# Substitutions in a minibinder against an ESX-1 secretion-associated protein

One tyrosine on the target, an ESX-1 secretion-associated protein, meets side chains from both the first and third helices of a 94-residue minibinder. The site around it is mostly helical, with loops at its edges.

Target sequence: MGEYKFDINGMSPDARQEAANAARTTLKFKDGYGVELAGDMLRARDMIVSQLEVIGSDHDLGLGQLPSGQAAADHYQKQRQNAVSALLKIRDHYQSHADHFIATEMLFRNTEERNTGRINPYKDGKATVGY

Starting binder: MKEEKKVLKALKKIYKKFEKLGDVKDPVMDLLKPTIKKFKDKGFKDEGELFKKILKEDEEFFKDFIKQKKNLLKSIKIQIKKIKKLEEKEEEEE

Predicted structure:
Amino acid sequence: MGEYKFDINGMSPDARQEAANAARTTLKFKDGYGVELAGDMLRARDMIVSQLEVIGSDHDLGLGQLPSGQAAADHYQKQRQNAVSALLKIRDHYQSHADHFIATEMLFRNTEERNTGRINPYKDGKATVGY
Amino acid sequence: MKEEKKVLKALKKIYKKFEKLGDVKDPVMDLLKPTIKKFKDKGFKDEGELFKKILKEDEEFFKDFIKQKKNLLKSIKIQIKKIKKLEEKEEEEE
């Protein structure tokens, strides 16, 4: 079980605008729906992080210390760095969507509070998401 | 000769370890299936386009990772072959 502390003011202006646009058109992001979707994205992110831990822990298997292995070590490290970069992009992809879903729900609930009087628990722009 | 055998053993060990790397794509998609189904079943026009974008980006990112993994494994195999040739030459000279 994970915990994610979100603050909408940490988002870029463009990302906040995308969430605001989504909130204006989303009738189905009611009570906790965006937080549930964010939880799915955060779990996917953590699966990628576990793969990053595997590939990141192997760069020092002694390959670069062997005299005849230096060219192999150079090729290995370059290709390993490329694979790490690809996994980092996947991690950031899921993180970005988690943030988007949380922000969309926050902004949608602000509109619902004005229209219905139902209190928005996220009006400070902060949320703690259990996933 | 001894050094080539050590390098060869290390390369084979690395190859086996990384051959299994990246088997997360299918488990990630299984985790996301309920979310995907919610978007499809509700017919969200604007969220449907967001969902299509998410799915396309996910497929593109994993495709790029699989390409980098193939390049990594190929690089290791080429070095294994190169080191095996050096080992054979040194054994003949001994």

That tyrosine is target Tyr76. Every structure and binding outcome here comes from computation rather than experiment. Each mutant is made from, and compared with, the reference, meaning the best design so far. Substitutions always refer to the binder.

## Val7Asp/Lys38Ile/Phe65Trp

Val7 touches target Leu66, Lys38 forms a salt bridge with target Glu36, and Phe65 rests on target Ala86 and Leu87. What does replacing all three do?

Prediction: Computed binding goes down, and the binder shifts. Asp7 hydrogen-bonds to the backbone of target Gly64, Ile38 meets target Thr26 and Leu27, and Trp65 adds target Ala83 and Ile90. These gains may not repay losing a salt bridge and placing a charge beside target Leu63.

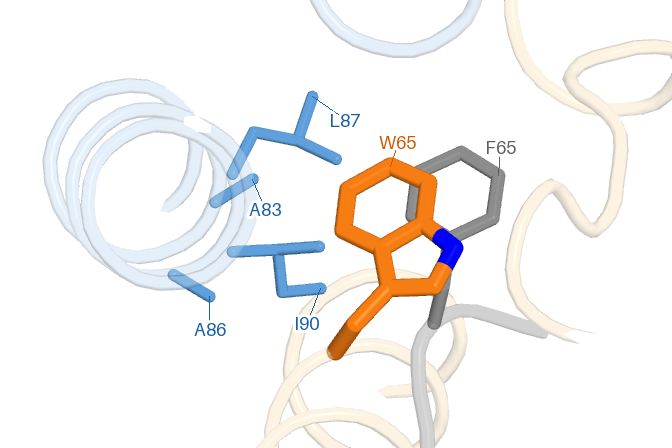
Phe65Trp, with the old side chain gray, the new one orange, and target Ala83, Ala86, Leu87 and Ile90 blue. Each close-up shows one of several predicted models, with close polar atoms joined by dashes; only those that persist from model to model count as bonds in the text.

## Ile54Val

Ile54, in helix 3, lies against target His97 and Phe101. Does removing one carbon matter?

Prediction: The mutant comes out ahead and becomes the reference. Val54 keeps target His97 and trades Phe101 for Met41, which binder Phe51 now also touches. The smaller side chain may let the helix settle closer to that methionine.

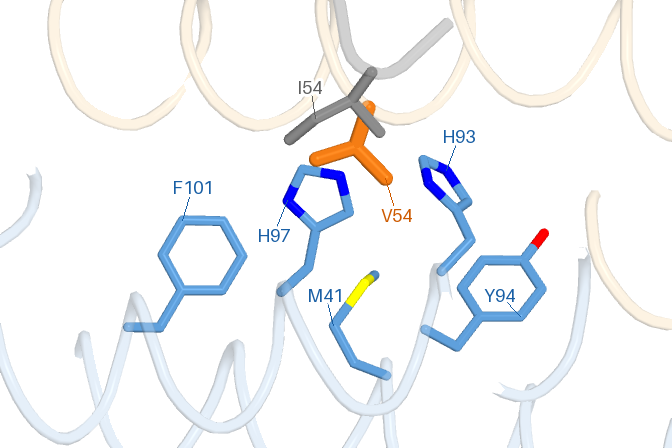
Ile54Val among target Met41, His97 and Phe101.

## Phe51Ala/Gln68Arg/Ser75Glu

Along helix 3, Phe51 contacts target Leu37 and Met41, Gln68 meets target Asn82 and Ala83, and Ser75 grazes target His75, Tyr76 and Gln79. How do an alanine and two charges fare?

Prediction: They are strongly disfavored by the calculation. The binder cannot be placed reliably, so its new contacts are unknown. Losing the nonpolar ring is one plausible cause.

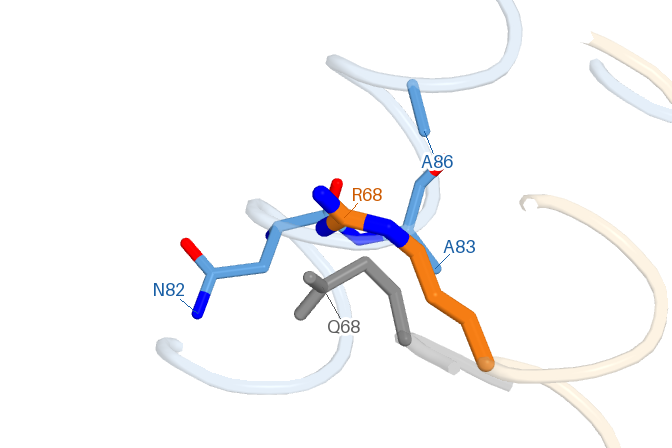
Gln68Arg, overlaid on the reference pose, near target Asn82, Ala83 and Ala86.

## Lys17Arg/Asp58Ser/Gln79Leu

Lys17 touches target Val54, Asp58 hydrogen-bonds to target His93 and Tyr94, and binder Gln79 contacts target Ala72. What follows when they change together?

Prediction: Computed binding goes up sharply, and all three substitutions join Val54 in the reference. Arg17 adds a hydrogen bond to target Ser57, while Ser58 keeps both of the aspartate's partners. Leu79 nestles among target Leu63, Ala72, Ala73 and Tyr76. This largely nonpolar patch probably suits leucine better than an amide, though no substitution can take sole credit.

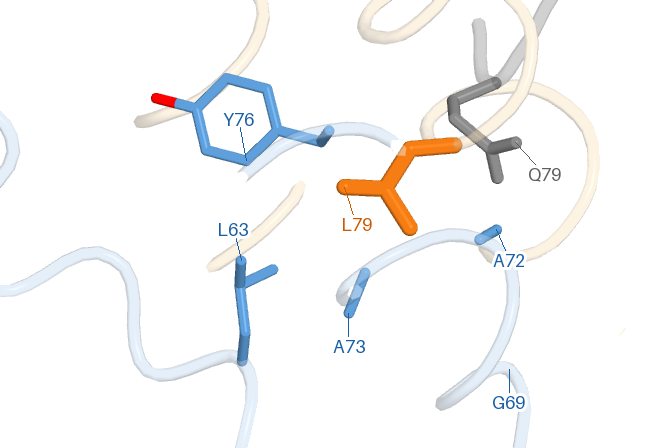
Gln79Leu among target Leu63, Ala72, Ala73 and Tyr76.

## Glu90Gln

Glu90, late in helix 3, only brushes target Pro67. Does its charge count?

Prediction: Computed binding is about the same, and the reference stays. Gln90 is equally peripheral. The bond from binder Arg17 to target Ser57 disappears, suggesting that it contributes little.

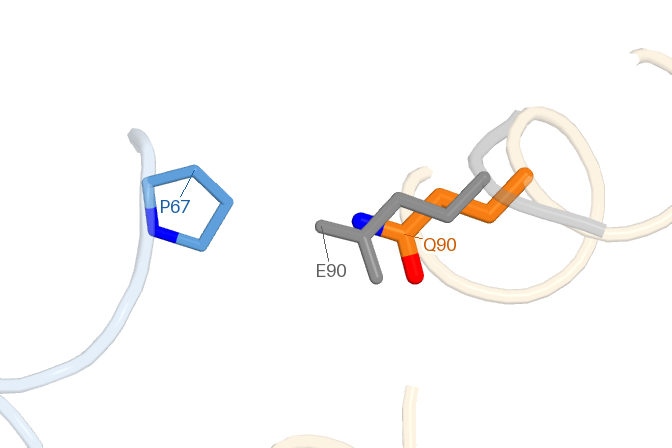
Glu90Gln beside target Pro67.

## Leu50Lys

Leu50, in helix 3, leans on target Phe101. What happens with a lysine here?

Prediction: The two designs are roughly level in the calculation, so Leu50 remains. Lys50 finds no lasting partner, which suggests that the leucine's contact is dispensable.

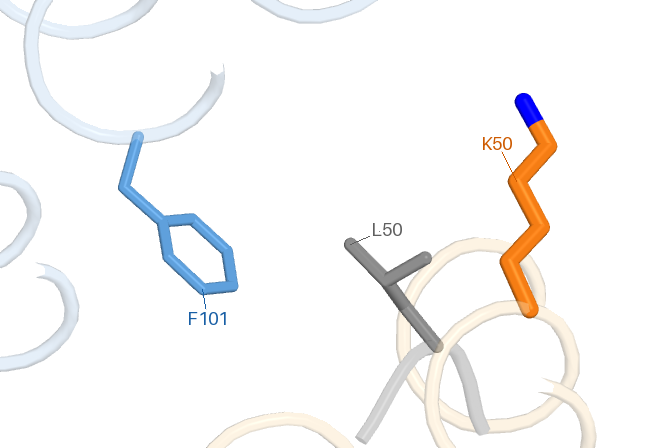
Leu50Lys beside target Phe101.

## Val28Gly/Glu47Asp/Leu79Phe

Val28 touches target Met47 and Tyr94, Glu47 meets target Phe29, and Leu79 fills the patch between target Leu63 and Tyr76. How does shrinking two residues and enlarging the third play out?

Prediction: This mutant is a poorer predicted binder. Gly28 swaps side-chain packing for a backbone hydrogen bond to target Tyr94, and Asp47 scarcely reaches the target. Phe79 gains target His75 but loses Leu63 and Ala73. The ring may fit less snugly, and glycine may loosen helix 2.

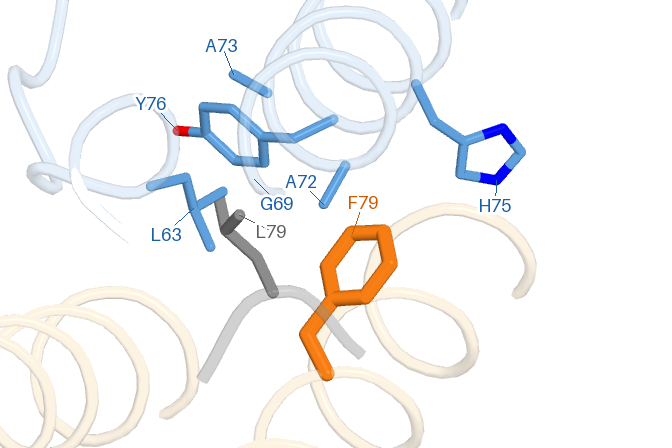
Leu79Phe with target Leu63, Ala72, Ala73, His75 and Tyr76.

## Phe44Leu

Phe44, in the loop between helices 2 and 3, sits against target Tyr33. Can leucine stand in?

Prediction: The mutant falls behind the reference. The binder adopts a different pose, with Leu44 just skimming target Glu18. Contact between the two aromatic rings may help locate this end of the binder.

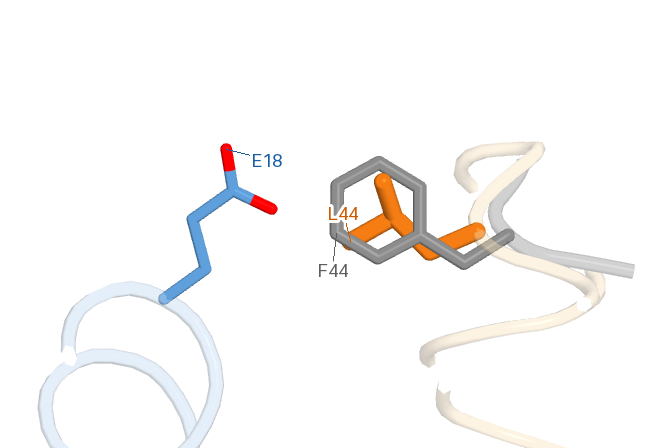
Phe44Leu near target Glu18, with the old binder overlaid on the new pose.

## Asp64Ser

Asp64, in helix 3, makes glancing contact with target Ala86. What does a small, neutral residue change?

Prediction: Computed binding hardly moves, and Asp64 is retained. Ser64 has no persistent target contact, as fits a position at the rim.

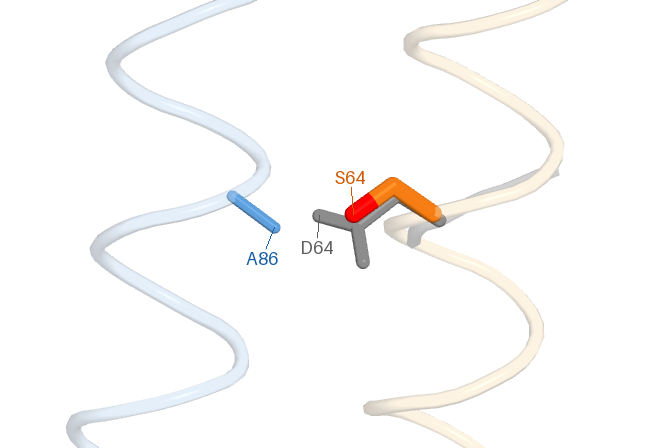
Asp64Ser beside target Ala86.

## Arg17Gln/Leu32Lys/Phe65Asn

Arg17 contacts target Val54 and Ser57, Leu32 lies on target Asp40, Met41 and Tyr94, and Phe65 covers target Ala83, Ala86 and Leu87. What comes of one substitution in each helix?

Prediction: Computed binding goes down steeply. In an altered pose, Gln17 meets target Met47, Asn65 meets target His93, and Lys32 has no stable partner. Making two nonpolar interface residues polar probably undermines the original fit.

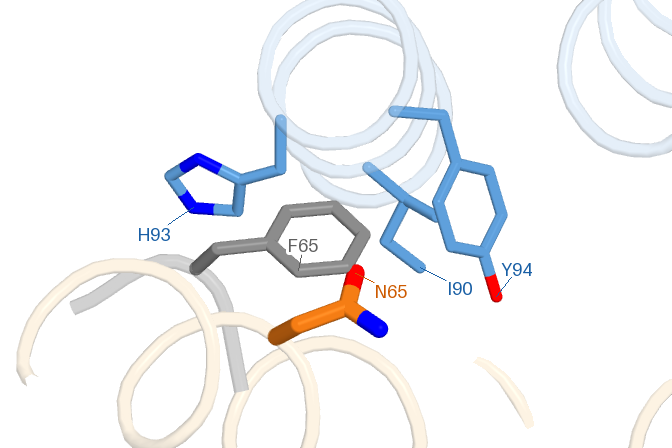
Phe65Asn near target Ile90, His93 and Tyr94, with the old binder overlaid on the new pose.

## Val7Ile/Val24Leu/Phe39Tyr

Val7 touches target Leu66, Val24 meets target Met47 and Gln51, and Phe39 rests on target Leu37. What if each grows slightly?

Prediction: The result is a far poorer predicted binder, docked differently. Ile7 contacts target His59 and Leu61, and Leu24 grazes target His97. Tyr39 reaches target Met11 and Ala19 and hydrogen-bonds to the Ala15 backbone. At least one enlargement seems not to fit the original arrangement.

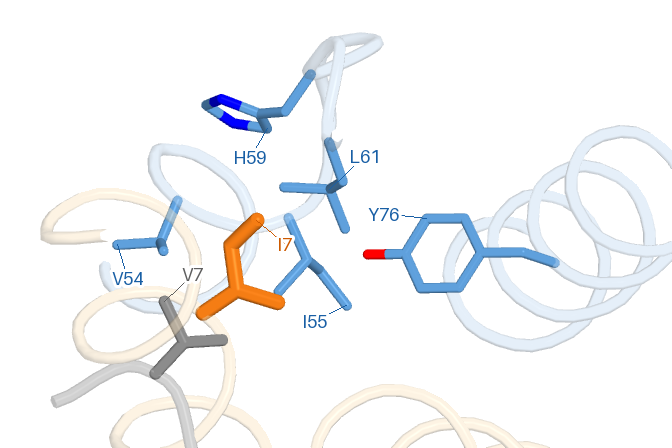
Val7Ile near target His59 and Leu61, with the old binder overlaid on the new pose.

## Val24Ser/Leu72Met/Lys82Tyr

Val24 contacts target Met47 and Gln51, Leu72 sits among target Ile55, Tyr76, Gln79 and Arg80, and Lys82 touches target Ala72. How does this combination compare?

Prediction: It is disfavored by the calculation. Met72 keeps the same neighbors and Tyr82 hydrogen-bonds to target Ser68 and Gly69, but Ser24 loses its hold. That lost packing, or methionine's greater flexibility, may outweigh the new bonds.

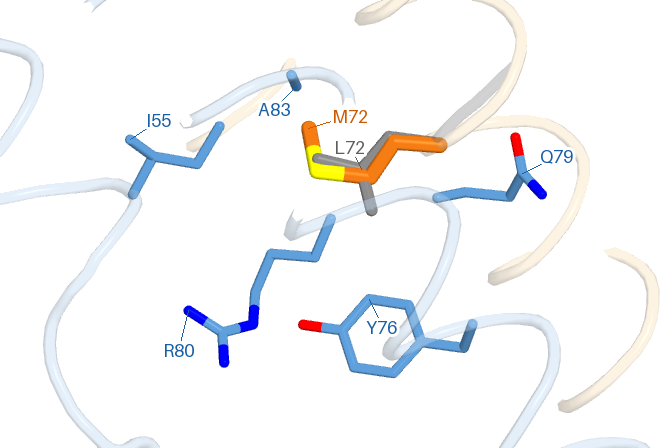
Leu72Met among target Ile55, Tyr76, Gln79 and Arg80.

## Phe39Tyr

Phe39, in helix 2, presses against target Leu37. What does an added hydroxyl do alone?

Prediction: The mutant comes out far behind. The pose changes, leaving Tyr39 in faint contact with target Leu107. The hydroxyl may be hard to accommodate against a nonpolar surface, and it could be enough to explain the Val7Ile/Val24Leu/Phe39Tyr result.

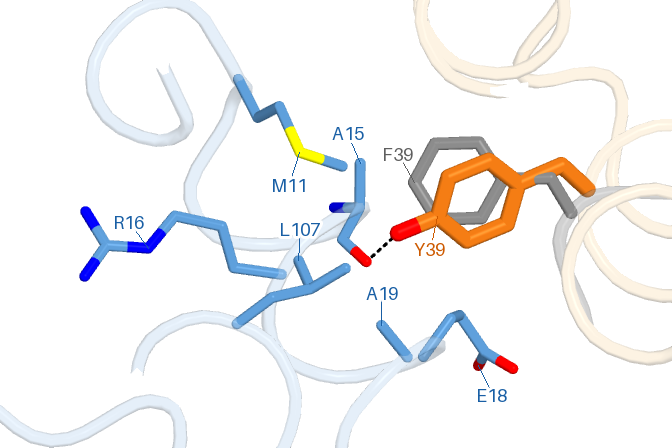
Phe39Tyr near target Met11, Ala19 and Leu107, with the old binder overlaid on the new pose.

## Leu72Tyr

Leu72, in helix 3, is surrounded by target Ile55, Tyr76, Gln79 and Arg80. Does tyrosine suit this spot?

Prediction: The calculation strongly disfavors it. Tyr72 keeps those neighbors, adds target Ala83 and hydrogen-bonds to target Tyr76, so its own contacts do not explain the drop. Binder Val7 and Ile14 lose contacts, hinting that the ring displaces helix 1.

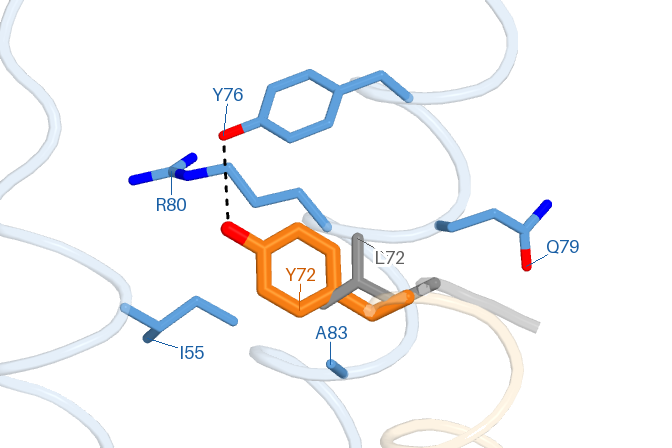
Leu72Tyr among target Ile55, Tyr76, Arg80 and Ala83.

## Glu4His

Glu4, early in helix 1, lightly touches target Leu66 and Pro67. Does histidine make a difference?

Prediction: Computed binding is essentially unchanged, and the reference keeps Glu4. His4 skims the same residues, probably too loosely to matter.

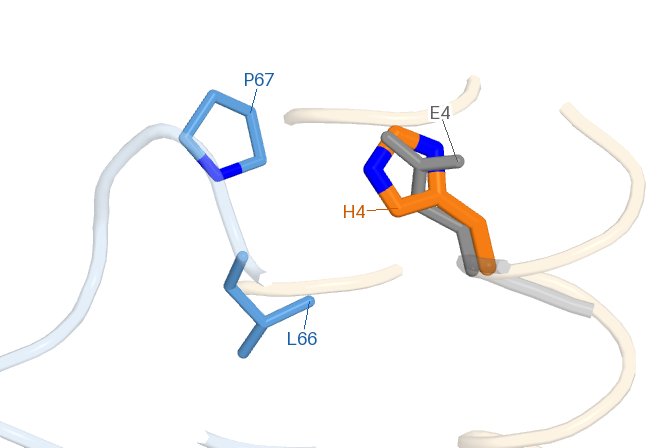
Glu4His beside target Leu66 and Pro67.

## Val7Met/Leu21Ile/Leu72Phe

Val7 meets target Leu66, the loop residue Leu21 covers target Gln51, Val54 and Ile55, and Leu72 contacts target Ile55, Tyr76, Gln79 and Arg80. How do other nonpolar shapes perform?

Prediction: Computed binding goes down by a wide margin. Met7 moves to target Leu63 and Gly69, and Ile21 contacts target Ile55 and Leu87. Phe72 retains only target Tyr76 and Gln79, and binder Gly22 loses its backbone hydrogen bond to target Gln51. As with tyrosine, a ring at position 72 may be too bulky, although the other substitutions could contribute.

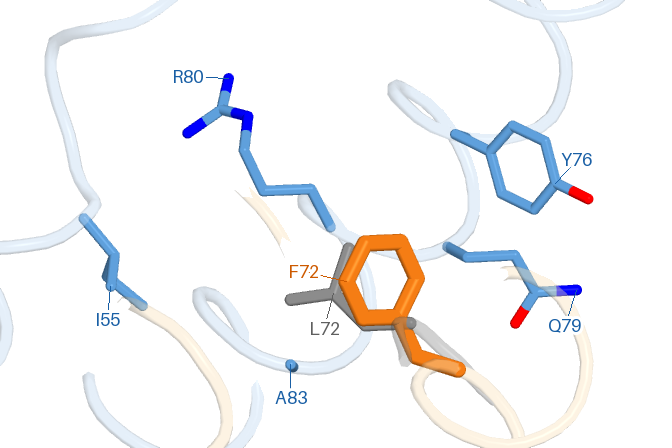
Leu72Phe among target Ile55, Tyr76, Gln79 and Arg80.

## Glu47Asp/Ile76Thr/Leu79Gln

Glu47 touches target Phe29, Ile76 leans on target Tyr76, and Leu79 contacts target Leu63, Ala72, Ala73 and Tyr76. What do a shorter acid and two polar side chains bring?

Prediction: This is a much poorer predicted binder. Asp47 makes only marginal contact, Thr76 has no steady partner, and binder Gln79 touches just target His75. Lost nonpolar packing around target Tyr76 is the likely reason.

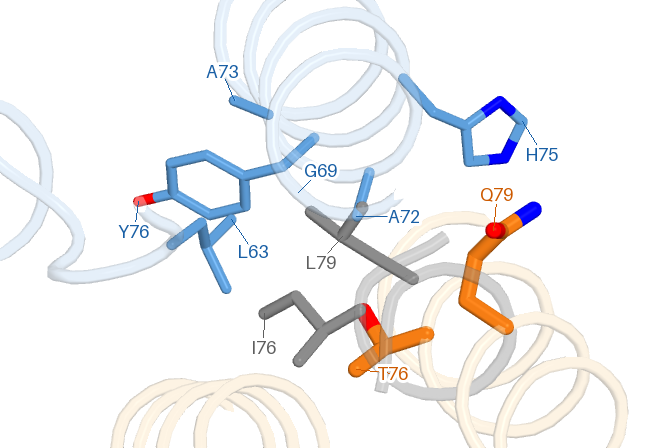
Leu79Gln and Ile76Thr with target Leu63, Ala72, His75 and Tyr76.

## Lys17Arg/Ile54Val/Asp58Ser/Gln79Leu

The best design overall carries these four substitutions. It is a far better predicted binder than the starting design, and its interface is modelled with confidence.

Final binder: MKEEKKVLKALKKIYKRFEKLGDVKDPVMDLLKPTIKKFKDKGFKDEGELFKKVLKESEEFFKDFIKQKKNLLKSIKILIKKIKKLEEKEEEEE

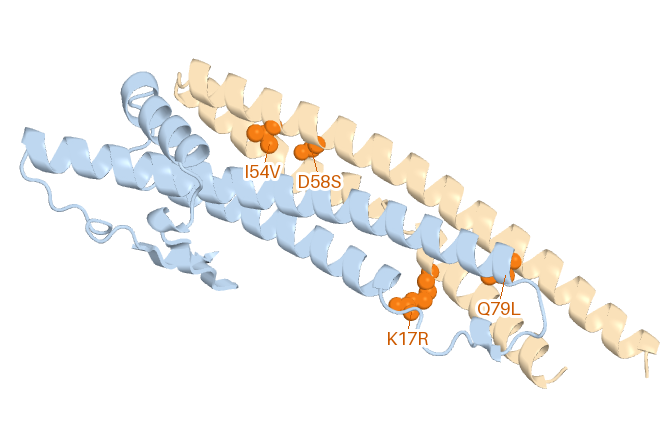
The final complex, with the target pale blue, the binder pale orange, and the Lys17Arg/Ile54Val/Asp58Ser/Gln79Leu side chains as orange spheres.

## What this target wants from a binder

The predictions favor aliphatic side chains around target Tyr76, supplied by binder Ile14, Leu72, Ile76 and Leu79. Toward the other end, they favor phenylalanine at binder positions 39 and 44, against target Leu37 and Tyr33, and valine over isoleucine at 54, beside target Met41.

Binder Leu21, Val24, Val28, Leu32, Phe51 and Phe65 extend the nonpolar face, though the evidence for them comes from combined substitutions. Binder Phe61 and Phe62 cover target Ile90 but are never varied. Among polar contacts, the favored design pairs Ser58 with target His93 and Tyr94, Thr35 with target Asp40, and Lys38 with target Glu36.

The substitutions tried at binder positions 4, 50, 64 and 90 make little computed difference. The predictions argue against tyrosine at 39 or 72, leucine at 44 and, less directly, polar residues in the nonpolar face. They also caution against gaining a hydrogen bond at the expense of existing packing.